Q: The target is a RadC-like JAB domain-containing protein from unclassified Candidatus Epulonipiscium: MEKKIVMALNSADKKIFFEPQFDDMPSGLKEELKAGIIKLTDQVKGIIVVSFNENGNLIIEHQDAFPDEINVDYVINEFLNSKTQLLKSLKIWYLIYKTKEGKLAREALLKPNRPVR

The starting binder is a nanobody: QVQLVESGGGSVQAGGSLRLSCAASGSISSFDSMGWYRQAPGKQRELVAAIFPYIPPLYADFVKGRFTISRDNAKNTVYLQMNSLKPEDTAVYYCKAVWTETWNDDVPITYWGQGTQVTVSS

Predicted structure:
């Protein structure tokens, strides 16, 4: 039970639901995320749900009436990879401010003993 | 390859000020975070301050508004302005940078500088 919904968008009514618990997201990050998801929905019809997983990675889920999951996954992955800096910033913000392990969020970002691959 | 070069350390009287600089060079121009740690003799290395591209900086509780971290993105350089220095601030100060190649990499790479000595005499 580690996934937390951030927002959802239905392309049919073009309404964005943004989870109130995340309203303190820095406005630049919030607006960039919303704009990106709106554009993604223009390309892919249906309902898009955006969540953080337990590691702070953004997860995008799509409900599609058609069984072409490979094409949808490709579009979603290209979107995510095109937003590397946004996603890194959202991850850091989430880990610092939105986990119940406040001390862990600081330590997870700044651990002193990481091996170099 | 990444190199972090600290400067600005030295000796100062209690109540004085120093400004530390950390210049990053090499193939990475955009780190996930940068920051300052310190280590006094016989103590563990501890966080002083950390800075991020789009998030407010973090400070250790002992800083109490005396230090300010800042970044010059054009120079890929991070600064620590240290005011109202106390003898207990005496330590080696290390610059740290953290980088990931992809947004979903949960195992970041950490780079450390060699450290710069700060000595505060009473």
């Amino acid at each position: 039970m580690e996934k937390k919904i951030v927002m959802a968008l239905n392309s049919a009514d073009k309404k964005i639901f943004f989870e109130p618990q995340f309203d303190d997201m820095p406005s630049g990050l919030k607006e960039e995320l919303k704009a990106g998801i709106i554009k993604l929905t223009d390309q892919v019809k249906g309902i898009i749900v955006v969540s953080f997983n337990e590691n702070g990675n953004l997860i995008i889920e799509h409900q599609d009436a058609f069984p072409d999951e490979i094409n949808v996954d490709y579009v979603i992955n290209e979107f995510l990879n095109s937003k590397t800096q946004l996603l890194k910033s959202l991850k850091i913000w989430y880990l610092i401010y939105k986990t119940k392990e406040g001390k862990l969020a600081r330590e997870a970002l700044l651990k002193p003993n990481r091996p170099v691959r | 390859q990444v190199q972090l070069v600290e400067s600005g350390g030295g000796s100062v009287q209690a109540g004085g000020s120093l400004r530390l600089s950390c210049a990053a060079s090499g193939s990475i121009s955009s780190f996930d975070s940068m920051g300052w740690y310190r280590q006094a003799p016989g103590k563990q290395r501890e966080l002083v301050a950390a800075i991020f591209p789009y998030i407010p900086p973090l400070y250790a509780d002992f800083v109490k508004g005396r230090f300010t971290i800042s970044r010059d993105n054009a120079k890929n350089t991070v600064y620590l302005q240290m005011n109202s220095l106390k003898p207990e601030d005496t330590a080696v100060y290390y610059c740290k940078a953290v980088w990931t190649e992809t947004w979903n990499d949960d195992v970041p790479i950490t780079y450390w500088g060699q450290g710069t000595q700060v000595t505060v005499s009473s």

Where do they meet?

A: Mostly on target helices, around K88, K91, I92 and L110, and on nearby loops. The binder's CDR1 loop meets K88, CDR2 covers a hydrophobic patch around I92, CDR3 reaches toward L80 and N55, and the framework rests on L110 and P112. Numbering is sequential along each chain, with no antibody scheme. All structures and outcomes here are computed predictions, plausible but unconfirmed by measurement.

Q: The first trial combines Y54R and L58E in CDR2 with T100Y in CDR3. Y54 lies against target L29, Q85 and S89, L58 grazes target I96, Y97 and R106, and T100's backbone hydrogen-bonds to target K88. Would the binder bind better or worse?

A: Far better, by prediction, so this becomes the working design. R54 keeps target L29 and gains a salt bridge to E32, while Y100 keeps the backbone bond and packs against target K88, K91 and I92. E58 stays peripheral. The pose shifts, costing binder D106 its salt bridge to target K91. The new charge pair and aromatic packing probably help, though no edit is isolated.

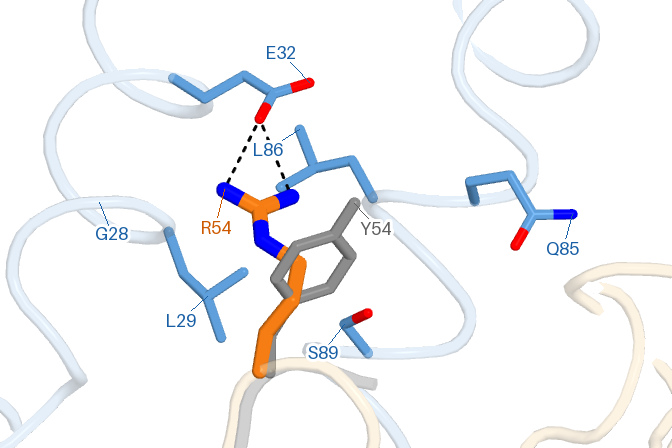
Y54R near target L29, E32 and Q85, with the old side chain gray, the new one orange and target residues blue. In every panel, a dashed line is a polar contact in that particular model; the description keeps to bonds found in a majority of the models.

Q: Binder D32, in CDR1, rests against target K88 and forms a salt bridge with it. Would D32S strengthen the grip?

A: No, the predicted grip is far weaker. Serine makes no lasting contact, and new contacts from binder F31 and E101 apparently cannot replace the charge pair.

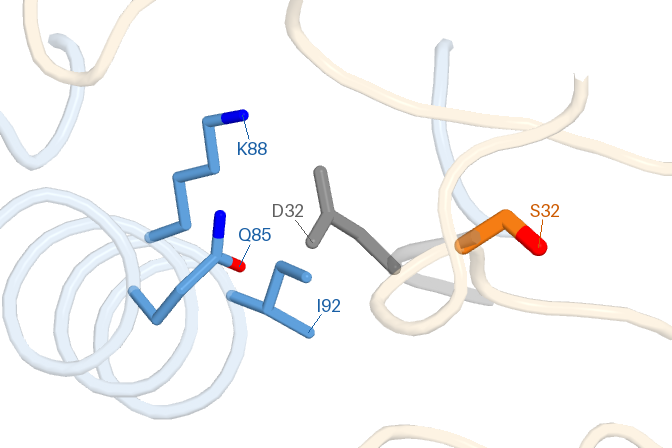
D32S beside target Q85, K88 and I92.

Q: Binder I55, in CDR2, nestles against target S89, I92 and W93. Is I55Y a good or bad idea for binding?

A: A bad idea; expected binding drops sharply. No reliable pose emerges, so the new contacts are unknown. The ring may be too bulky for this spot.

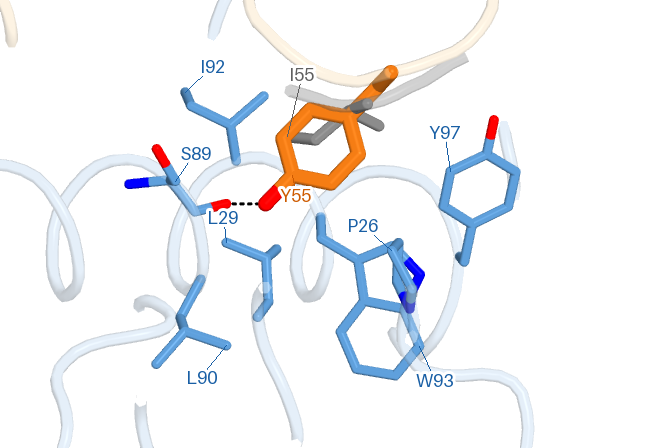
I55Y among target S89, I92 and W93.

Q: Binder F52 covers target I92, I96 and L110, T102 brushes target K88, and D105's backbone bonds to target K91. Gain, loss or no change from F52V, T102A and D105G together?

A: A large predicted loss, with no dependable placement. Valine may leave the hydrophobic patch underfilled, or glycine may loosen CDR3, but these effects cannot be separated.

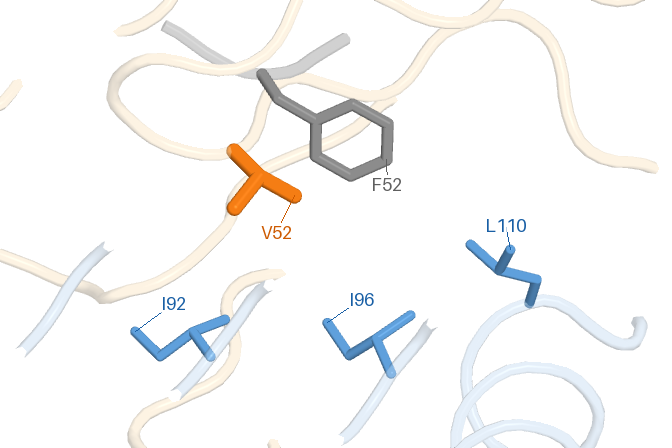
F52V facing target I92, I96 and L110.

Q: Binder P53, in CDR2, has no consistent contact with the target. Does P53N help or hurt?

A: It helps in the model and joins the working design. N53 hydrogen-bonds through its backbone to target S89. Proline lacks a backbone NH and restricts loop shape, so removing it may matter more than adding asparagine.

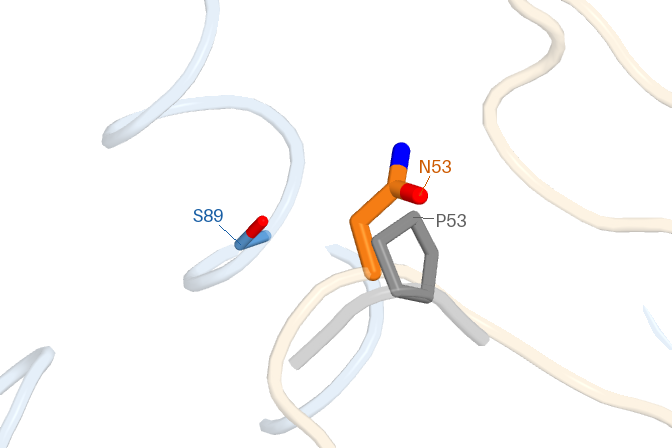
P53N next to target S89.

Q: Binder D105, in CDR3, makes a backbone hydrogen bond to target K91. Would binding be better or worse after D105S?

A: Neither, it is predicted to be similar, and D105 stays. Serine makes the same bond, which suggests the side chain matters little.

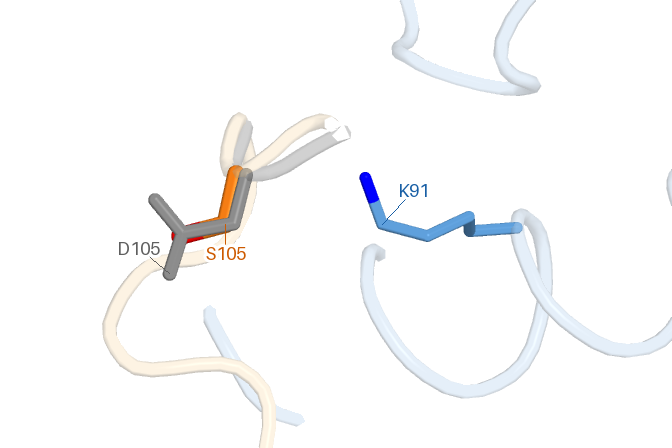
D105S next to target K91.

Q: Binder T102, also in CDR3, only skims target K88. Would T102E tighten the hold?

A: No, computed binding stays roughly level, and the edit is left out. Glutamate merely grazes target K88 and K91, with no salt bridge. Being near lysines seems insufficient for an acid to help.

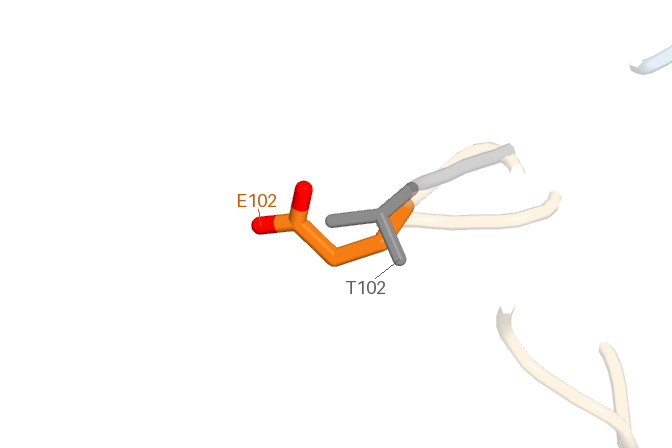
T102E, with no target residue close enough to draw.

Q: Binder V98, in CDR3, lightly touches target L109. Is V98W a good idea?

A: No, modelled binding drops. W98 and binder Y100 both now pack against L109, but binder E58 loses the packing on target I96 and hydrogen bond to Y97 that it has in the working design. The added bulk may disturb the fit elsewhere.

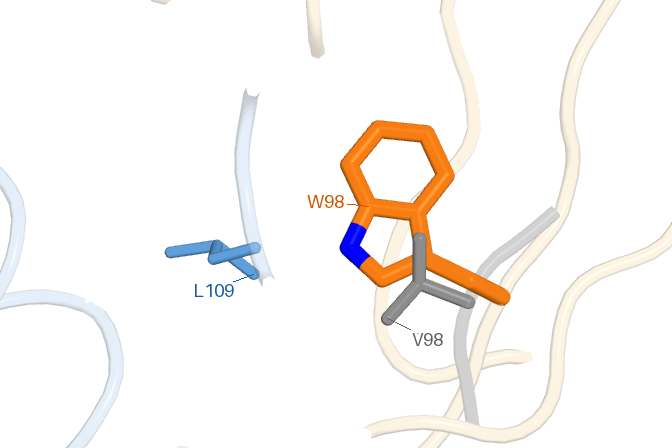
V98W beside target L109.

Q: Binder K96, at the base of CDR3, hydrogen-bonds to the backbone of target L109 and K111. Gain, loss or no change from K96V?

A: A predicted loss. Valine rests on target L110 but cannot make those bonds. The pose shifts, and binder P108 leaves target A108. New contacts, including a salt bridge from binder E58 to target R106, seem unable to replace the lysine's anchoring.

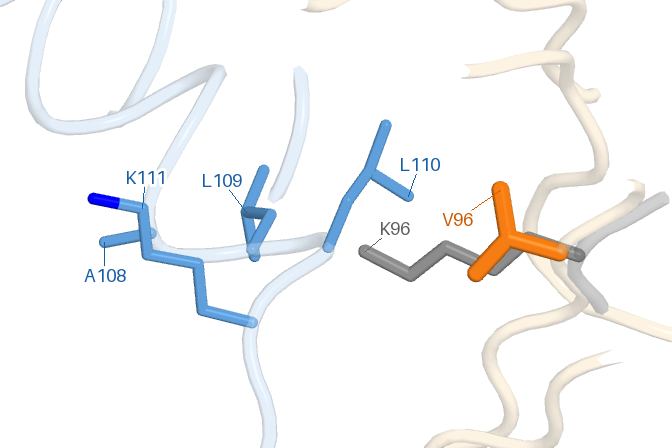
K96V near target L109, L110 and K111.

Q: Binder D32 pairs with target K88, Y100 lies across target K88, K91 and I92, and V107 brushes target A108. Does combining D32Q, Y100R and V107I help or hurt?

A: It hurts badly in the prediction, and the binding arrangement is uncertain. Removing an acid and adding a positive charge beside two target lysines is a plausible cause, though no single edit can be blamed.

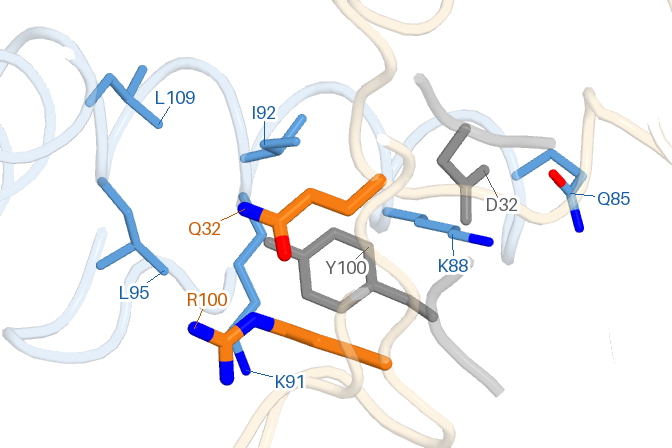
Y100R and D32Q around target K88, K91 and I92.

Q: D32I puts a hydrophobic residue in place of the binder's salt bridge partner for target K88. Better or worse?

A: Far worse, according to the model. Isoleucine packs against target K88 and I92, but the salt bridge is gone and binder Y100 loses its packing on K88. Together with D32S, this suggests the position needs its negative charge.

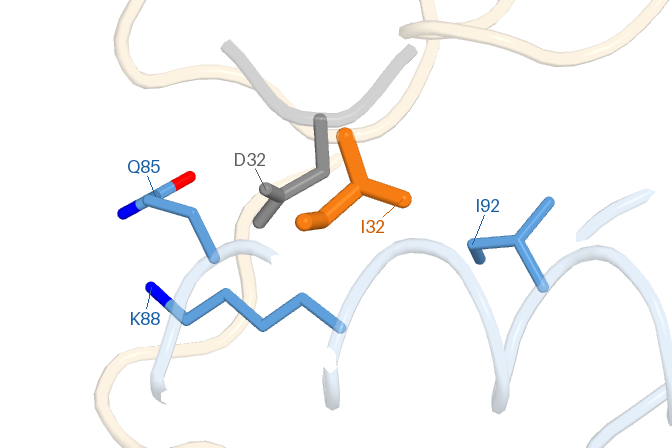
D32I beside target Q85, K88 and I92.

Q: The ring of binder Y100 leans on target K88, K91 and I92. Would Y100E strengthen the grip?

A: No, it is expected to weaken it greatly. Glutamate keeps the backbone bond to target K88 and gains a salt bridge to K91, but the packing disappears. Binder D106 also loses packing on target N55 and a bond to N57. Covering this surface seems worth more than another charge pair.

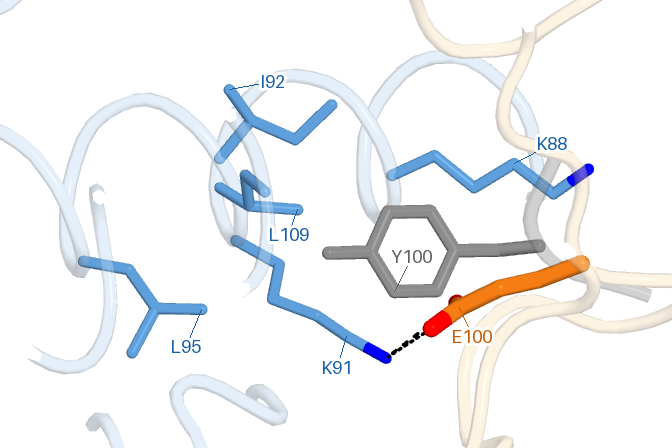
Y100E facing target K88, K91 and I92.

Q: Binder D32 pairs with target K88, K96 holds the target backbone at L109 and K111, and Y100 covers target K88, K91 and I92. D32V, K96W and Y100E together: good idea or bad?

A: Bad; predicted binding falls steeply, and no trustworthy pose remains. Each edit removes a side chain that single edits suggest is useful, so the losses probably compound.

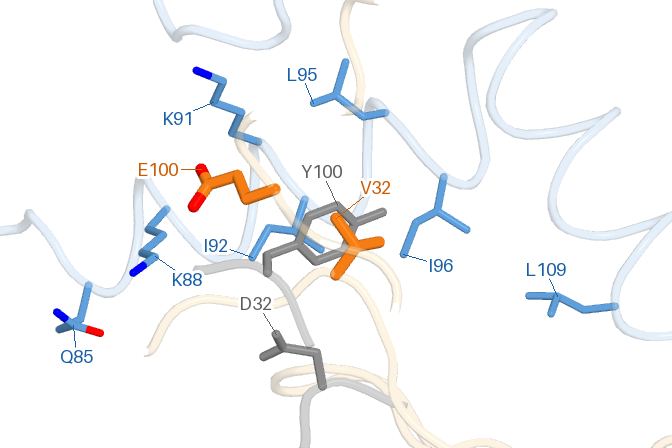
Y100E and D32V around target K88, K91 and I92.

Q: In CDR3, Y100 packs against target K88, K91 and I92, D105 bonds to target K91, and T110 grazes target A108 and N113. Gain, loss or no change from Y100S, D105S and T110S?

A: A computed loss. S100 and S105 keep their backbone bonds and S110 still skims target N113, but the ring's packing goes, and binder W103, N104 and D106 lose hydrogen bonding. Since D105S alone looks neutral and T110 is peripheral, Y100S is the likeliest cause.

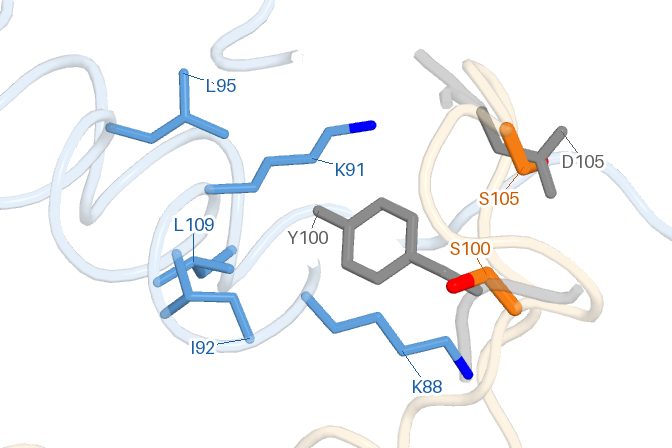
Y100S and D105S near target K88, K91 and I92.

Q: Binder I55 sits against target S89, I92 and W93, Y100 against target K88, K91 and I92, and P108 against target A108. Do I55L, Y100I and P108R help or hurt?

A: They hurt predicted binding severely, leaving the pose too doubtful to read. All three reshape packing residues, so poorer fit is plausible, but the culprit is unknown.

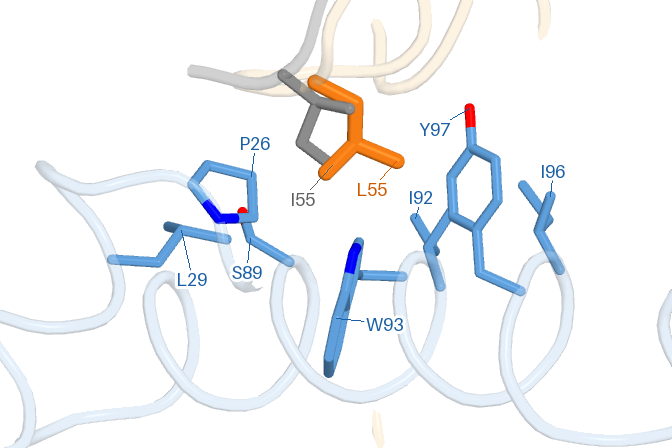
I55L among target S89, I92 and W93.

Q: Binder P56, in CDR2, just reaches target Y97. Would the binder bind better or worse after P56F?

A: Far worse, by prediction, and without a convincing pose the contacts cannot explain it. Proline may hold CDR2 in shape, or the phenyl ring may lack room.

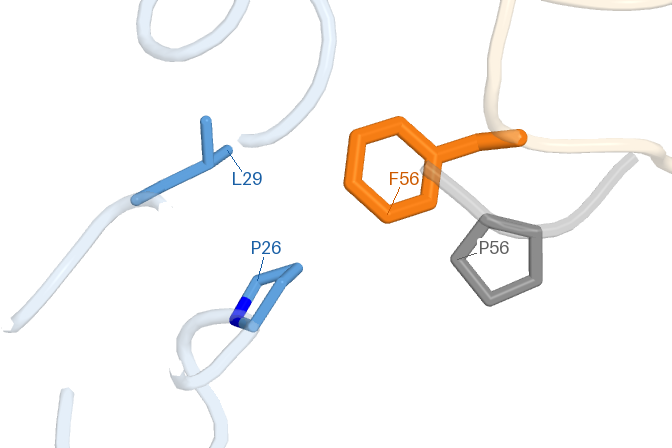
P56F laid onto the earlier design's pose, near target P26 and L29.

Q: Binder N53 bonds to target S89, and K96 to target L109 and K111. Binder W103 packs against target L80, T84 and L87 and hydrogen-bonds to N81 and K91. Would N53Q, K96N and W103F together strengthen the hold?

A: No, the modelled hold weakens. Q53 keeps its backbone bond and adds packing on target Q85, but N96 loses steady contact. F103 keeps much of the packing and the backbone bond to target K91, while losing the bond to N81. Binder Y37 also loses its bond to target L110. The missing hydrogen bonds are a likely reason, though each edit's share is unclear.

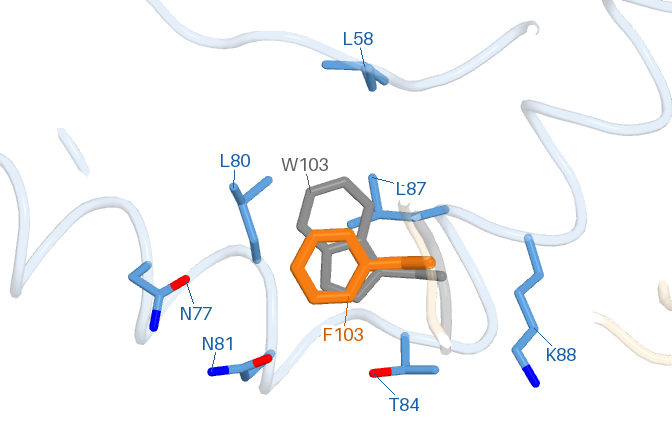
W103F among target L80, N81, T84 and L87.

Q: The backbones of binder N104 and D105 bond to target N57 and K91 respectively. Binder D106 bonds to target N55 and N57 and rests on N55. Are N104Q, D105E and D106A a good or bad idea?

A: Neither, really. Predicted binding holds steady, and the working design stays unchanged. The backbone bonds persist, A106 still rests on target N55, and binder W103 gains packing on target N57. D106's hydrogen bonds seem dispensable or compensated for.

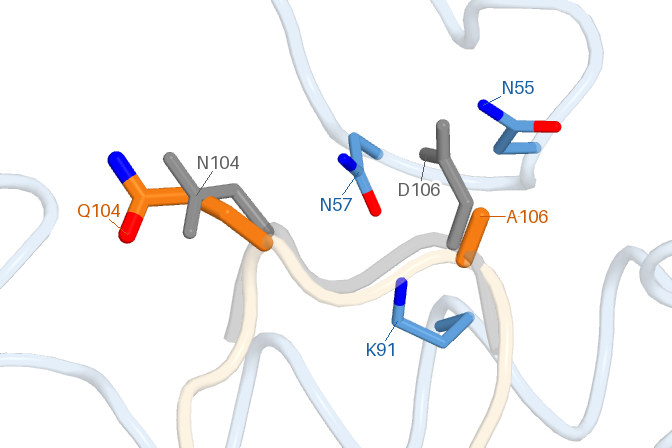
D106A and N104Q near target N55, N57 and K91.

Q: Which design is best overall?

A: The one carrying P53N, Y54R, L58E and T100Y, predicted to bind far better than the start: QVQLVESGGGSVQAGGSLRLSCAASGSISSFDSMGWYRQAPGKQRELVAAIFNRIPPEYADFVKGRFTISRDNAKNTVYLQMNSLKPEDTAVYYCKAVWYETWNDDVPITYWGQGTQVTVSS

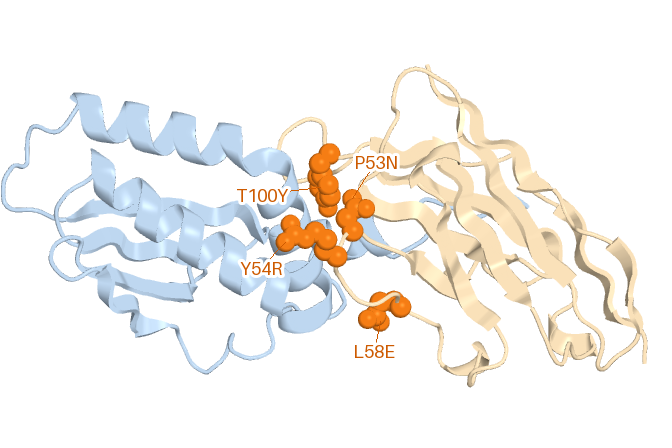
The final complex, with the target pale blue, the binder pale orange and side chains that differ from the start as orange spheres.

Q: What does this target want from a binder?

A: The predictions most clearly favor aspartate at binder position 32 to pair with target K88, tyrosine at 100 to cover target K88, K91 and I92, and lysine at 96 to bond to the target backbone at L109 and K111.

In CDR2, they favor isoleucine at 55 against the hydrophobic patch, proline at 56, and a residue at 53 whose backbone can bond to target S89. Support for binder F52 on that patch, R54 opposite target E32, E58 by target Y97 and W103 by target L80 and N81 is less direct, since these change only in combination. Binder positions 102 and 104 to 106 look tolerant, probably because their contacts are slight or largely through the backbone.

The predictions argue against neutralizing binder D32, trading the Y100 ring for a charged or small residue, removing K96's hydrogen bonds, and placing large aromatics at 55, 56 or 98.